The starting design is a nanobody (VHH) modelled against a largely helical patch of its target, phosphoenolpyruvate--glycerone phosphotransferase from Bacillales.

Target sequence: MAGNQVAILLISHVETLAEGARELLQQANPEVGVYACGGLDGGEIGTSVDRIEAIVKEIDPEDAILIFYDIGSAKMNAEMVQEMYEGRNIAICNAPLIEGGYVATVTAGLGTSSLAKVKREAEEGYSKEG

Starting nanobody: EVQLVESGGGLVKPGGSLRLSCAASGFTVSSVNMAWFRQAPGKEREFVSAILYDGRIYYADSVKGRFTISRDNAKNSLYLQMNSLRAEDTAVYYCAAVVRPSSGIDLAYWGQGTLVTVSS

Predicted starting complex, target first:
Amino acid sequence: MAGNQVAILLISHVETLAEGARELLQQANPEVGVYACGGLDGGEIGTSVDRIEAIVKEIDPEDAILIFYDIGSAKMNAEMVQEMYEGRNIAICNAPLIEGGYVATVTAGLGTSSLAKVKREAEEGYSKEG
Amino acid sequence: EVQLVESGGGLVKPGGSLRLSCAASGFTVSSVNMAWFRQAPGKEREFVSAILYDGRIYYADSVKGRFTISRDNAKNSLYLQMNSLRAEDTAVYYCAAVVRPSSGIDLAYWGQGTLVTVSS
């Protein structure tokens, strides 16, 4: 495929919750990149700009990124990372992590879906402000 | 109790300057990530600037070179120096912090906002 896919990045304050969500959503389409980020160094609950940045660097630079988060503090950290990579096609989705992430993963697997479309489909009926 | 109280907003002409302040209580400003956001009427809240616990500083492209974020540990306060103000900078400006209470869960805290109006 000559082009950009939409990767799904799941951020949670709890590392095992983010990874569990990743495993669940990956079943929606094995060809969509689904990534997890969660917790702090030492296994503490929280979110880290450094850890989010590390995952963003792992994702194919040609891919767009749609970020989901669990609670509002994770959103603020995601917004900081988005600004660090302004040339990168990154959006933050205000839909719930699991329900919205599932819709986004299915939509991203539909071949020609843009980042804007994937985000809109996930947010339809589930939008939140954090 | 965590509290953030913004001040320093007001009416200013294009090209002018304002300095916003955010007095913090319940945590130490140098121990957490802090940011300024703004919301213009009818628009979504947008990022303006952040200063991280380790001292890294970020700015939205729209404000780079005009705004300077800083903190003062002695006064436990966050600041935003806004220079060369433009009409599009008109917004309610919010101070925000991600604070981890002793329970170990990070939470986002927001101030009530301070209005900046840039108009002839």
């Amino acid at each position: 495929m000559a082009g950009n896919q939409v990767a799904i990045l799941l951020i949670s304050h709890v590392e095992t919750l983010a990874e569990g969500a990743r495993e669940l959503l990956q079943q929606a389409n094995p060809e969509v990149g689904v990534y997890a980020c969660g917790g702090l160094d030492g296994g503490e609950i929280g979110t880290s700009v450094d850890r989010i940045e590390a995952i963003v660097k792992e994702i194919d630079p040609e891919d767009a990124i749609l970020i989901f988060y669990d609670i509002g503090s994770a959103k603020m950290n995601a917004e900081m990372v988005q600004e660090m990579y302004e040339g990168r096609n990154i959006a933050i989705c205000n839909a719930p992590l699991i329900e919205g992430g599932y819709v986004a993963t299915v939509t991203a697997g539909l071949g020609t879906s843009s980042l804007a479309k994937v985000k809109r489909e996930a947010e339809e009926g589930y939008s939140k402000e954090g | 109790e965590v509290q953030l109280v913004e001040s320093g907003g007001g009416l200013v002409k294009p090209g002018g300057s304002l300095r916003l302040s955010c007095a913090a209580s319940g945590f130490t400003v140098s121990s957490v990530n802090m940011a300024w956001f703004r919301q213009a009427p009818g628009k979504e809240r947008e990022f303006v600037s952040a200063i991280l616990y380790d001292g890294r500083i970020y700015y939205a492209d729209s404000v780079k070179g005009r705004f300077t974020i800083s903190r003062d540990n002695a006064k436990n306060s966050l600041y935003l120096q806004m220079n060369s103000l433009r009409a599009e900078d008109t917004a309610v400006y919010y101070c925000a912090a991600v604070v981890r209470p002793s329970s170990g869960i990070d939470l986002a805290y927001w101030g009530q906002g301070t209005l900046v109006t840039v108009s002839s």

All structures and binding changes here are computed, not measured. Residues are numbered sequentially along each chain, not by an antibody scheme.

The binder's Phe37, Ala96 and Val98 gather around target Met76. In the binder's CDR3 loop, Ile105, Asp106 and Ala108 lie along target Ile45, Gly46, Thr47 and Ser73. Binder Arg56 forms salt bridges with target Asp50 and Glu53, and binder Arg100 with target Glu44. Each mutant carries one or more swaps in the binder and is compared with the parent, the best design so far.

Does the Asn33→Tyr mutant show enhanced predicted affinity over the parent?

Prediction: No, diminished. Asn33, in CDR1, only grazes target Val49 and Met80, and with tyrosine the binder cannot be placed reliably. The ring may need more room than this spot offers. The parent stays.

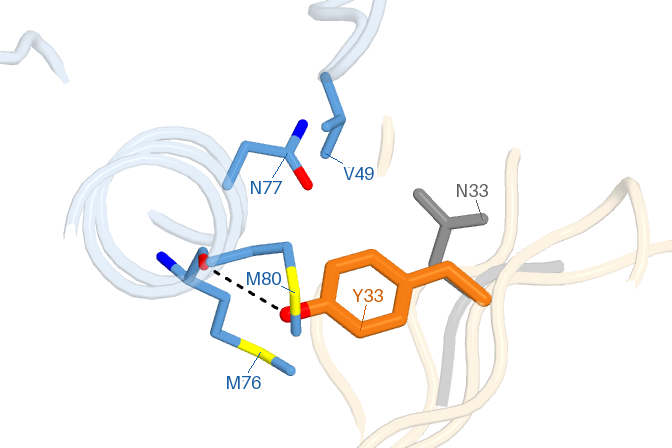
Asn33→Tyr, with the old side chain in gray, the new one in orange, and target Val49, Met76, Asn77 and Met80 in blue. Dashes in these pictures mark polar contacts in a single prediction; some don't hold up in repeat predictions, and the text doesn't count them.

In which direction does Val98→Gln/Asp106→Tyr push binding?

Prediction: Downward. In the parent's CDR3, Val98 rests on target Met76, while Asp106 lies against target Gly46 and hydrogen-bonds to the backbone of target Thr47. The mutant has no dependable fit. Either added polarity beside the methionine or added bulk beside the loop could be responsible, and neither swap is kept.

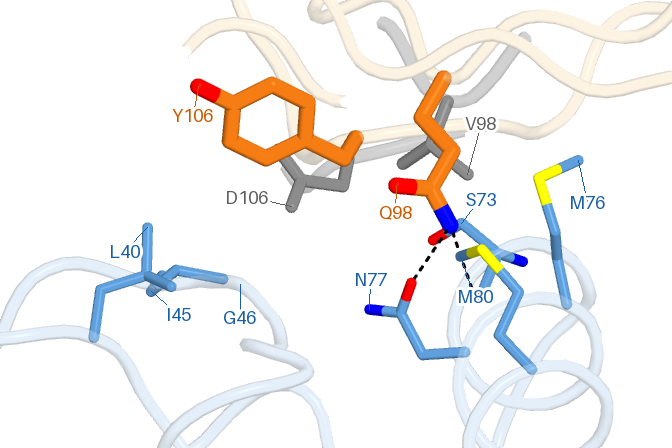
Val98→Gln/Asp106→Tyr, with target Ile45, Gly46, Ser73 and Met76 among the residues drawn.

Leu52→Ile: keep or toss, binding-wise?

Prediction: Toss; binding worsens. Leu52, in CDR2, makes only glancing contact with target Val49 and Met80, yet moving its branch point closer to the backbone leaves the binder's placement uncertain. Such light contacts do not explain the loss.

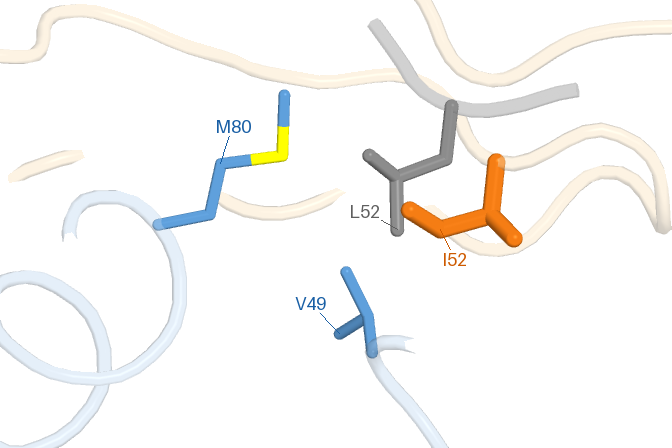
Leu52→Ile beside target Val49 and Met80.

True or false: relative to the parent, Ile105→Ala would favor binding to the target?

Prediction: False; it would disfavor binding. Binder Ile105 makes a hydrophobic contact between CDR3 and target Ile45. Alanine is probably too short to maintain it, and the mutant settles into no clear position. Isoleucine stays.

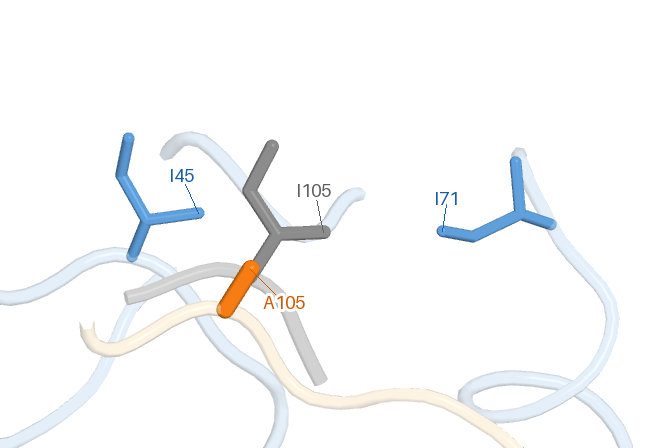
Ile105→Ala laid onto the parent's pose, with target Ile45 and Ile71.

Where does the Asp106→Leu mutant stand relative to the parent in binding the target?

Prediction: Behind the parent. Leucine is close to aspartate in shape, but its side chain cannot hydrogen-bond to the backbone of target Thr47. That loss may matter, although the modelled complex is too uncertain to show it. The swap is dropped.

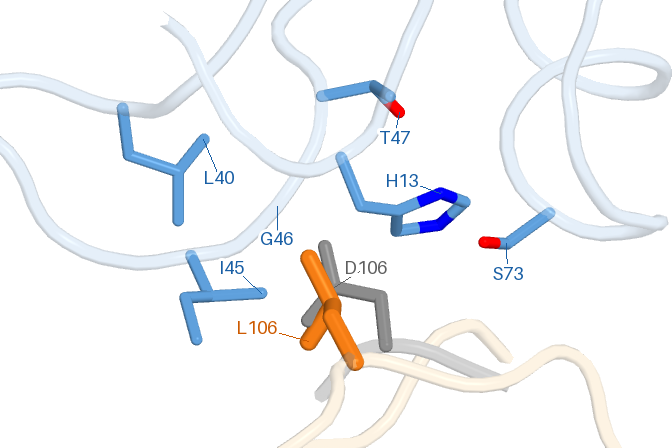
Asp106→Leu near target His13, Gly46, Thr47 and Ser73.

Does the Asp106→Gly mutant show enhanced predicted affinity over the parent?

Prediction: No, diminished. Glycine removes the side chain that meets target Gly46 and Thr47, and it may also loosen CDR3, whose backbone bonds to target Ser73 here. No trustworthy arrangement emerges, and the parent stands.

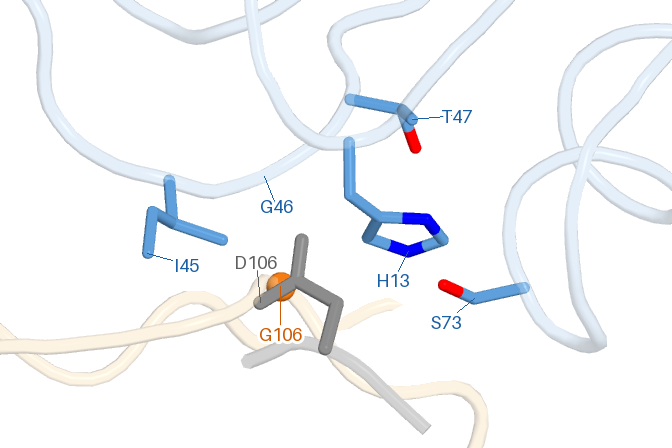
Asp106→Gly with target His13, Ile45, Gly46, Thr47 and Ser73.

In which direction does Tyr59→Arg push binding?

Prediction: Downward. Tyr59, in CDR2, just brushes target Glu83. A positive charge might seem suited to that acidic neighbor, but the mutant has no well-defined docking, and the contacts leave the reason open. Tyrosine stays.

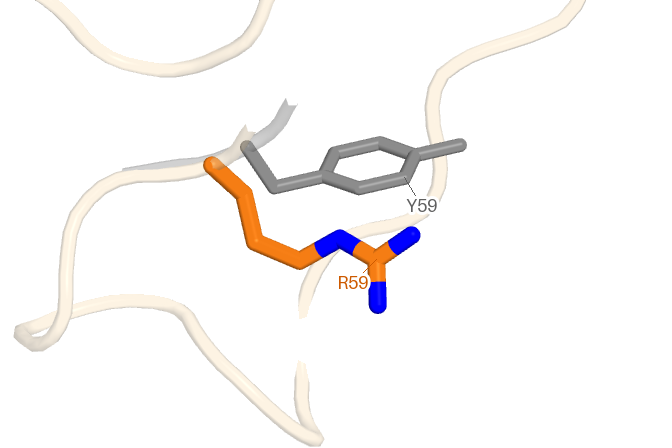
Tyr59→Arg, with no target residue close enough to draw.

Met34→Ile/Asp106→Gln: keep or toss, binding-wise?

Prediction: Keep; binding improves. Binder Gln106 preserves the aspartate's contacts with target Gly46, Thr47 and Ser73. It adds a hydrogen bond to the Thr47 side chain, closer contact with Ser73, and a bond from its own backbone to target His13. The longer, neutral amide can both donate and accept hydrogen bonds, which plausibly suits this polar site.

In CDR1, Met34 skims target Met80, whereas Ile34 has no lasting contact. The contacts point toward glutamine, but this mutant alone cannot divide the credit. It becomes the parent, with both swaps.

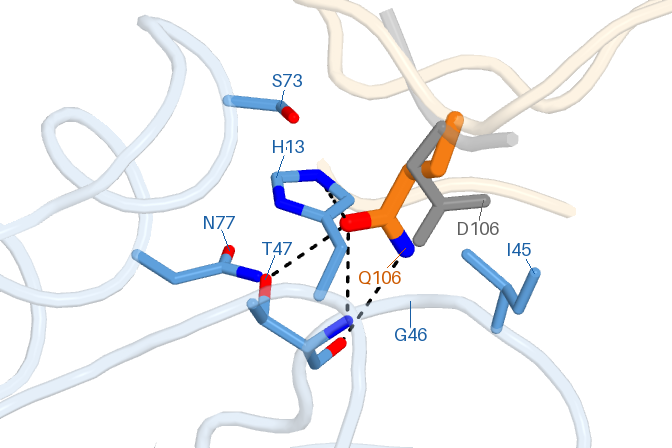
Asp106→Gln among target His13, Gly46, Thr47 and Ser73.

True or false: relative to the new parent, Ala108→Asn would favor binding?

Prediction: False; it would disfavor binding. Ala108, in CDR3, sits against target Ser73. Asparagine could in principle hydrogen-bond there, but the binder's position becomes doubtful, leaving no new contacts to explain why. The swap is discarded.

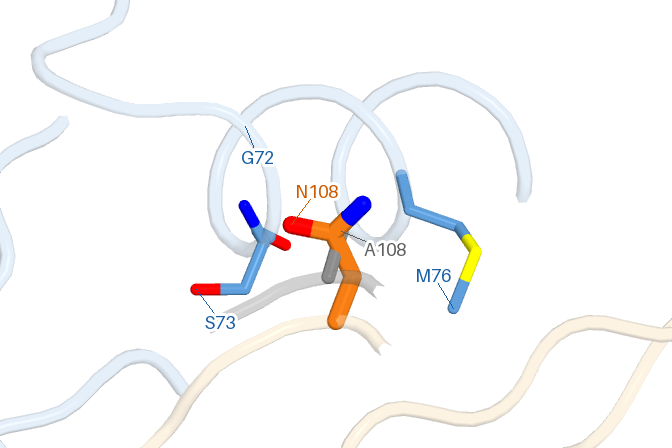
Ala108→Asn beside target Gly72, Ser73 and Met76.

Where does the Val98→Phe mutant stand relative to the parent in binding the target?

Prediction: Far behind the parent. Binder Val98 nestles against Met76 and Asn77 on a target helix. Phenylalanine is hydrophobic too, but much larger, and no convincing complex forms in the model. Crowding at the center of the interface is the likely cause. Valine stays.

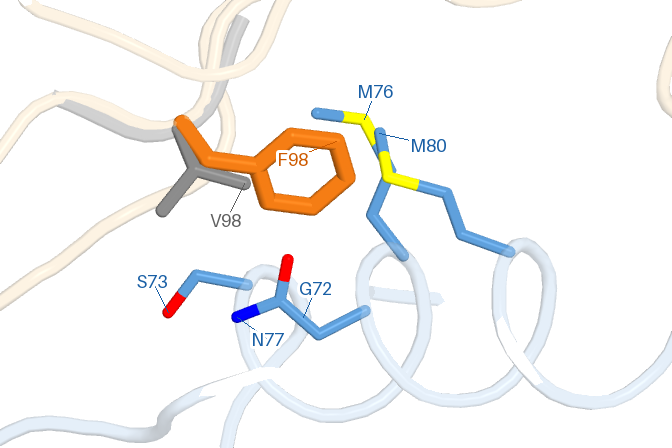
Val98→Phe laid onto the parent's pose, with target Gly72, Ser73, Met76, Asn77 and Met80.

Does the Arg56→Phe mutant show enhanced predicted affinity over the parent?

Prediction: No, greatly diminished. Arg56, in CDR2, pairs with target Asp50 and Glu53, and phenylalanine can form neither salt bridge. The arginine may also offset repulsion between binder Asp54 and target Asp50. Without it the binder has no reliable placement, so the swap is dropped.

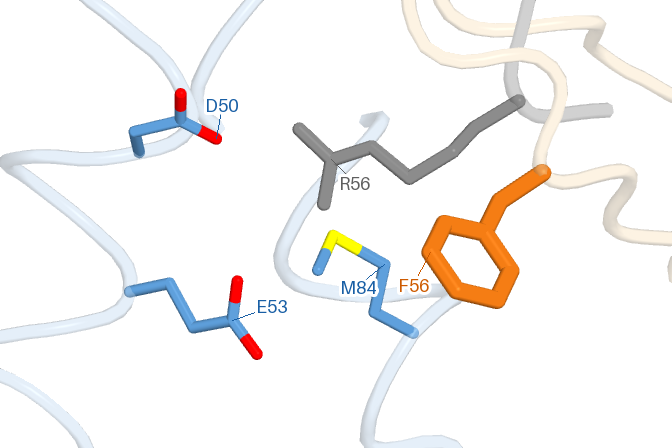
Arg56→Phe with target Asp50, Glu53 and Met84.

In which direction does Ala35→Ile/Gln106→Thr push binding?

Prediction: Nowhere; it stays about level. In CDR1, Ala35 hardly reaches target Met80, while Ile35 presses against both that residue and target Met76. Binder Thr106, however, loses the glutamine's hydrogen bonds and keeps only faint contacts.

Elsewhere, binder Leu52 meets target Met80, and binder Arg45 gains a salt bridge to target Glu79 while nearing the like-charged target Lys75. Binder Arg56 loses its bridge to target Asp50. Gains and losses may cancel, but neither swap is tested alone. The parent is unchanged.

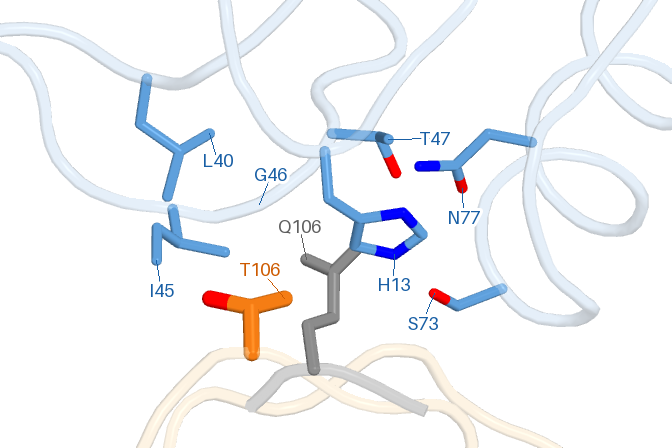
Gln106→Thr near target His13, Gly46, Thr47 and Ser73.

Ser103→Arg: keep or toss, binding-wise?

Prediction: Either; binding is essentially unaffected. Although position 103 lies in CDR3, neither side chain makes persistent contact with the target, which probably explains the tolerance. The parent retains serine.

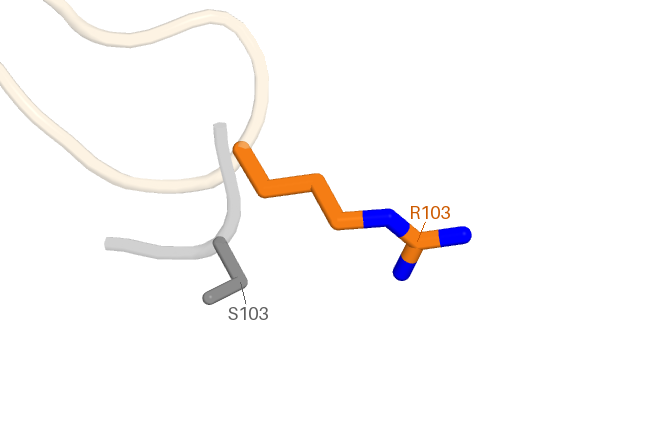
Ser103→Arg, with no target residue near enough to be shown.

True or false: relative to the parent, Ala108→Asp would favor binding?

Prediction: True. Alanine meets only target Ser73, whereas aspartate lies against target Gly72, Ser73 and Met76 and hydrogen-bonds to the Ser73 backbone. The gain comes even though binder Arg45 approaches the positive target Lys75.

Since the similarly sized asparagine fares worse than alanine, filling space is unlikely to be enough. A charged carboxylate may be a better partner for a backbone NH near the start of this helix. The mutant becomes the parent.

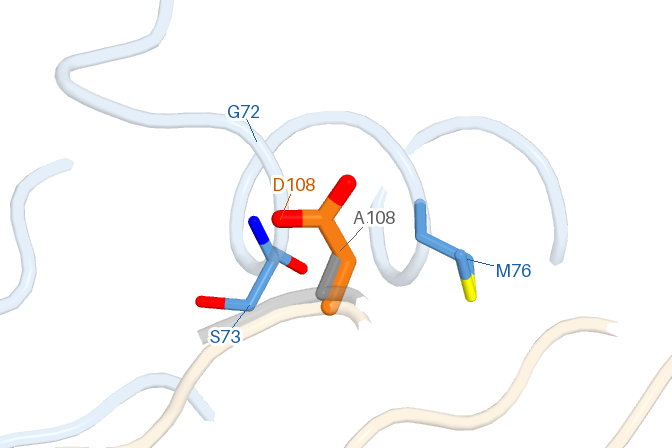
Ala108→Asp beside target Gly72, Ser73 and Met76.

Where does the Gln106→Asp mutant stand relative to the parent in binding the target?

Prediction: Behind the parent. The restored aspartate still hydrogen-bonds with target His13, Thr47 and Ser73, even adding a side-chain bond to His13, but it loses the glutamine's close fit against Thr47 and Ser73. Farther away, binder Asp61 meets target Glu86, and binder Asp54 parts from target Asp50.

This single swap shows that the model prefers glutamine to aspartate here, perhaps for its fit or its neutrality. Gln106 stays.

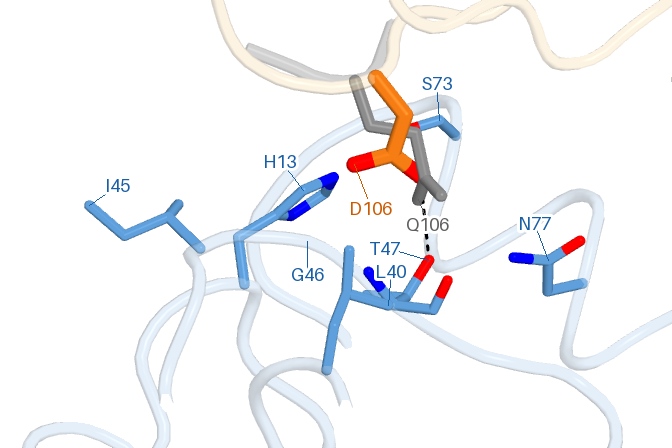
Gln106→Asp among target His13, Gly46, Thr47 and Ser73.

Does the Tyr58→Ala mutant show enhanced predicted affinity over the parent?

Prediction: Yes, enhanced. In CDR2, Tyr58 leans on target Met84, while Ala58 contacts target Glu83 instead. Binder Arg45 also no longer sits close to target Lys75. Removing the ring may let the binder settle more comfortably along the helix and ease that repulsion. This mutant becomes the parent.

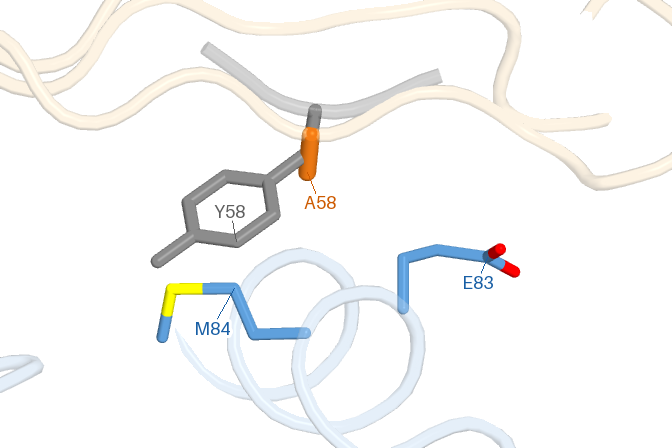
Tyr58→Ala with target Glu83 and Met84.

In which direction does Gln106→Asp/Asp108→Ala push binding?

Prediction: Downward. Both CDR3 positions return to their starting residues. Binder Asp106 remains well hydrogen-bonded but loses the snug contact with target His13, Thr47 and Ser73. Binder Ala108 still meets target Ser73 and Met76, but gives up target Gly72 and the bond to the Ser73 backbone. Nearby, binder Ile105 gains contact with target His13, and binder Val98 loses target Asn77. The decline agrees with the single swaps at both positions, and the parent stands.

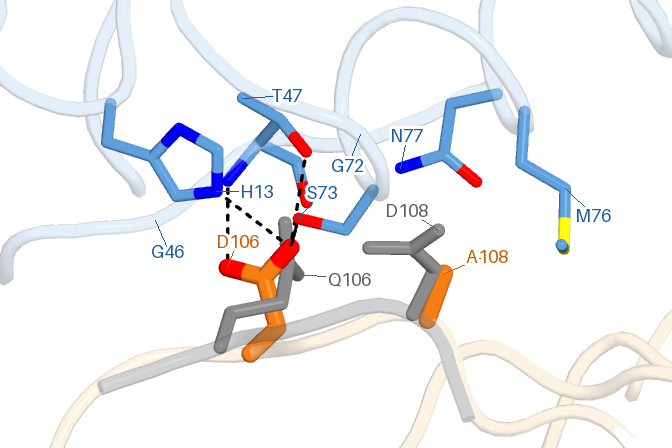
Gln106→Asp/Asp108→Ala with target His13, Thr47, Gly72, Ser73 and Met76.

The best design overall carries Met34→Ile/Tyr58→Ala/Asp106→Gln/Ala108→Asp. It is predicted to bind far better than the starting design, and its interface is modelled with confidence.

Final nanobody: EVQLVESGGGLVKPGGSLRLSCAASGFTVSSVNIAWFRQAPGKEREFVSAILYDGRIAYADSVKGRFTISRDNAKNSLYLQMNSLRAEDTAVYYCAAVVRPSSGIQLDYWGQGTLVTVSS

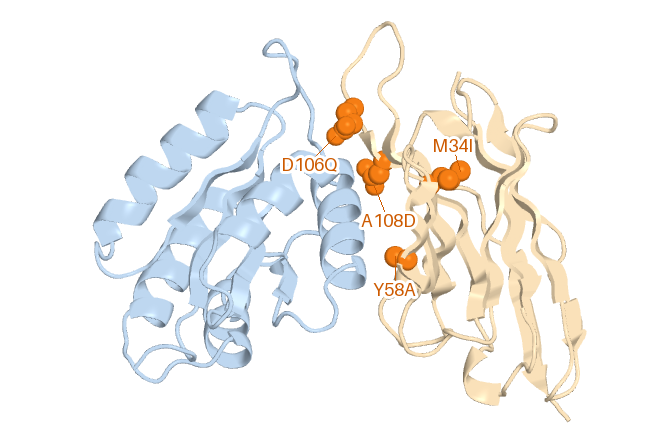
The whole final complex, with the target in pale blue, the binder in pale orange, and the side chains that differ from the start as orange spheres.

Against this target, the predictions favor a close-fitting hydrophobic center bordered by polar contacts. Binder Phe37, Ala96, Val98 and Trp110 surround target Met76, while binder Asn33 and Ala50 meet target Met80 and binder Leu52 meets target Met84. Compact side chains are preferred at several binder positions along this helix: asparagine at 33, alanine at 58 and valine at 98.

In CDR3, they favor glutamine at 106, fitting against and hydrogen-bonding to target His13, Thr47 and Ser73, and aspartate at 108, bonding to the Ser73 backbone. The target's acidic residues are met by positive binder side chains, notably Arg56 for target Asp50 and Glu53. Binder Arg100 and Lys64 also pair with target Glu44 and Glu86, respectively, though no swap tests them.

The predictions argue most strongly against phenylalanine at binder positions 56 and 98. They also disfavor tyrosine at 33, isoleucine at 52, arginine at 59, trimming Ile105 to alanine, leucine or glycine at 106, and asparagine at 108.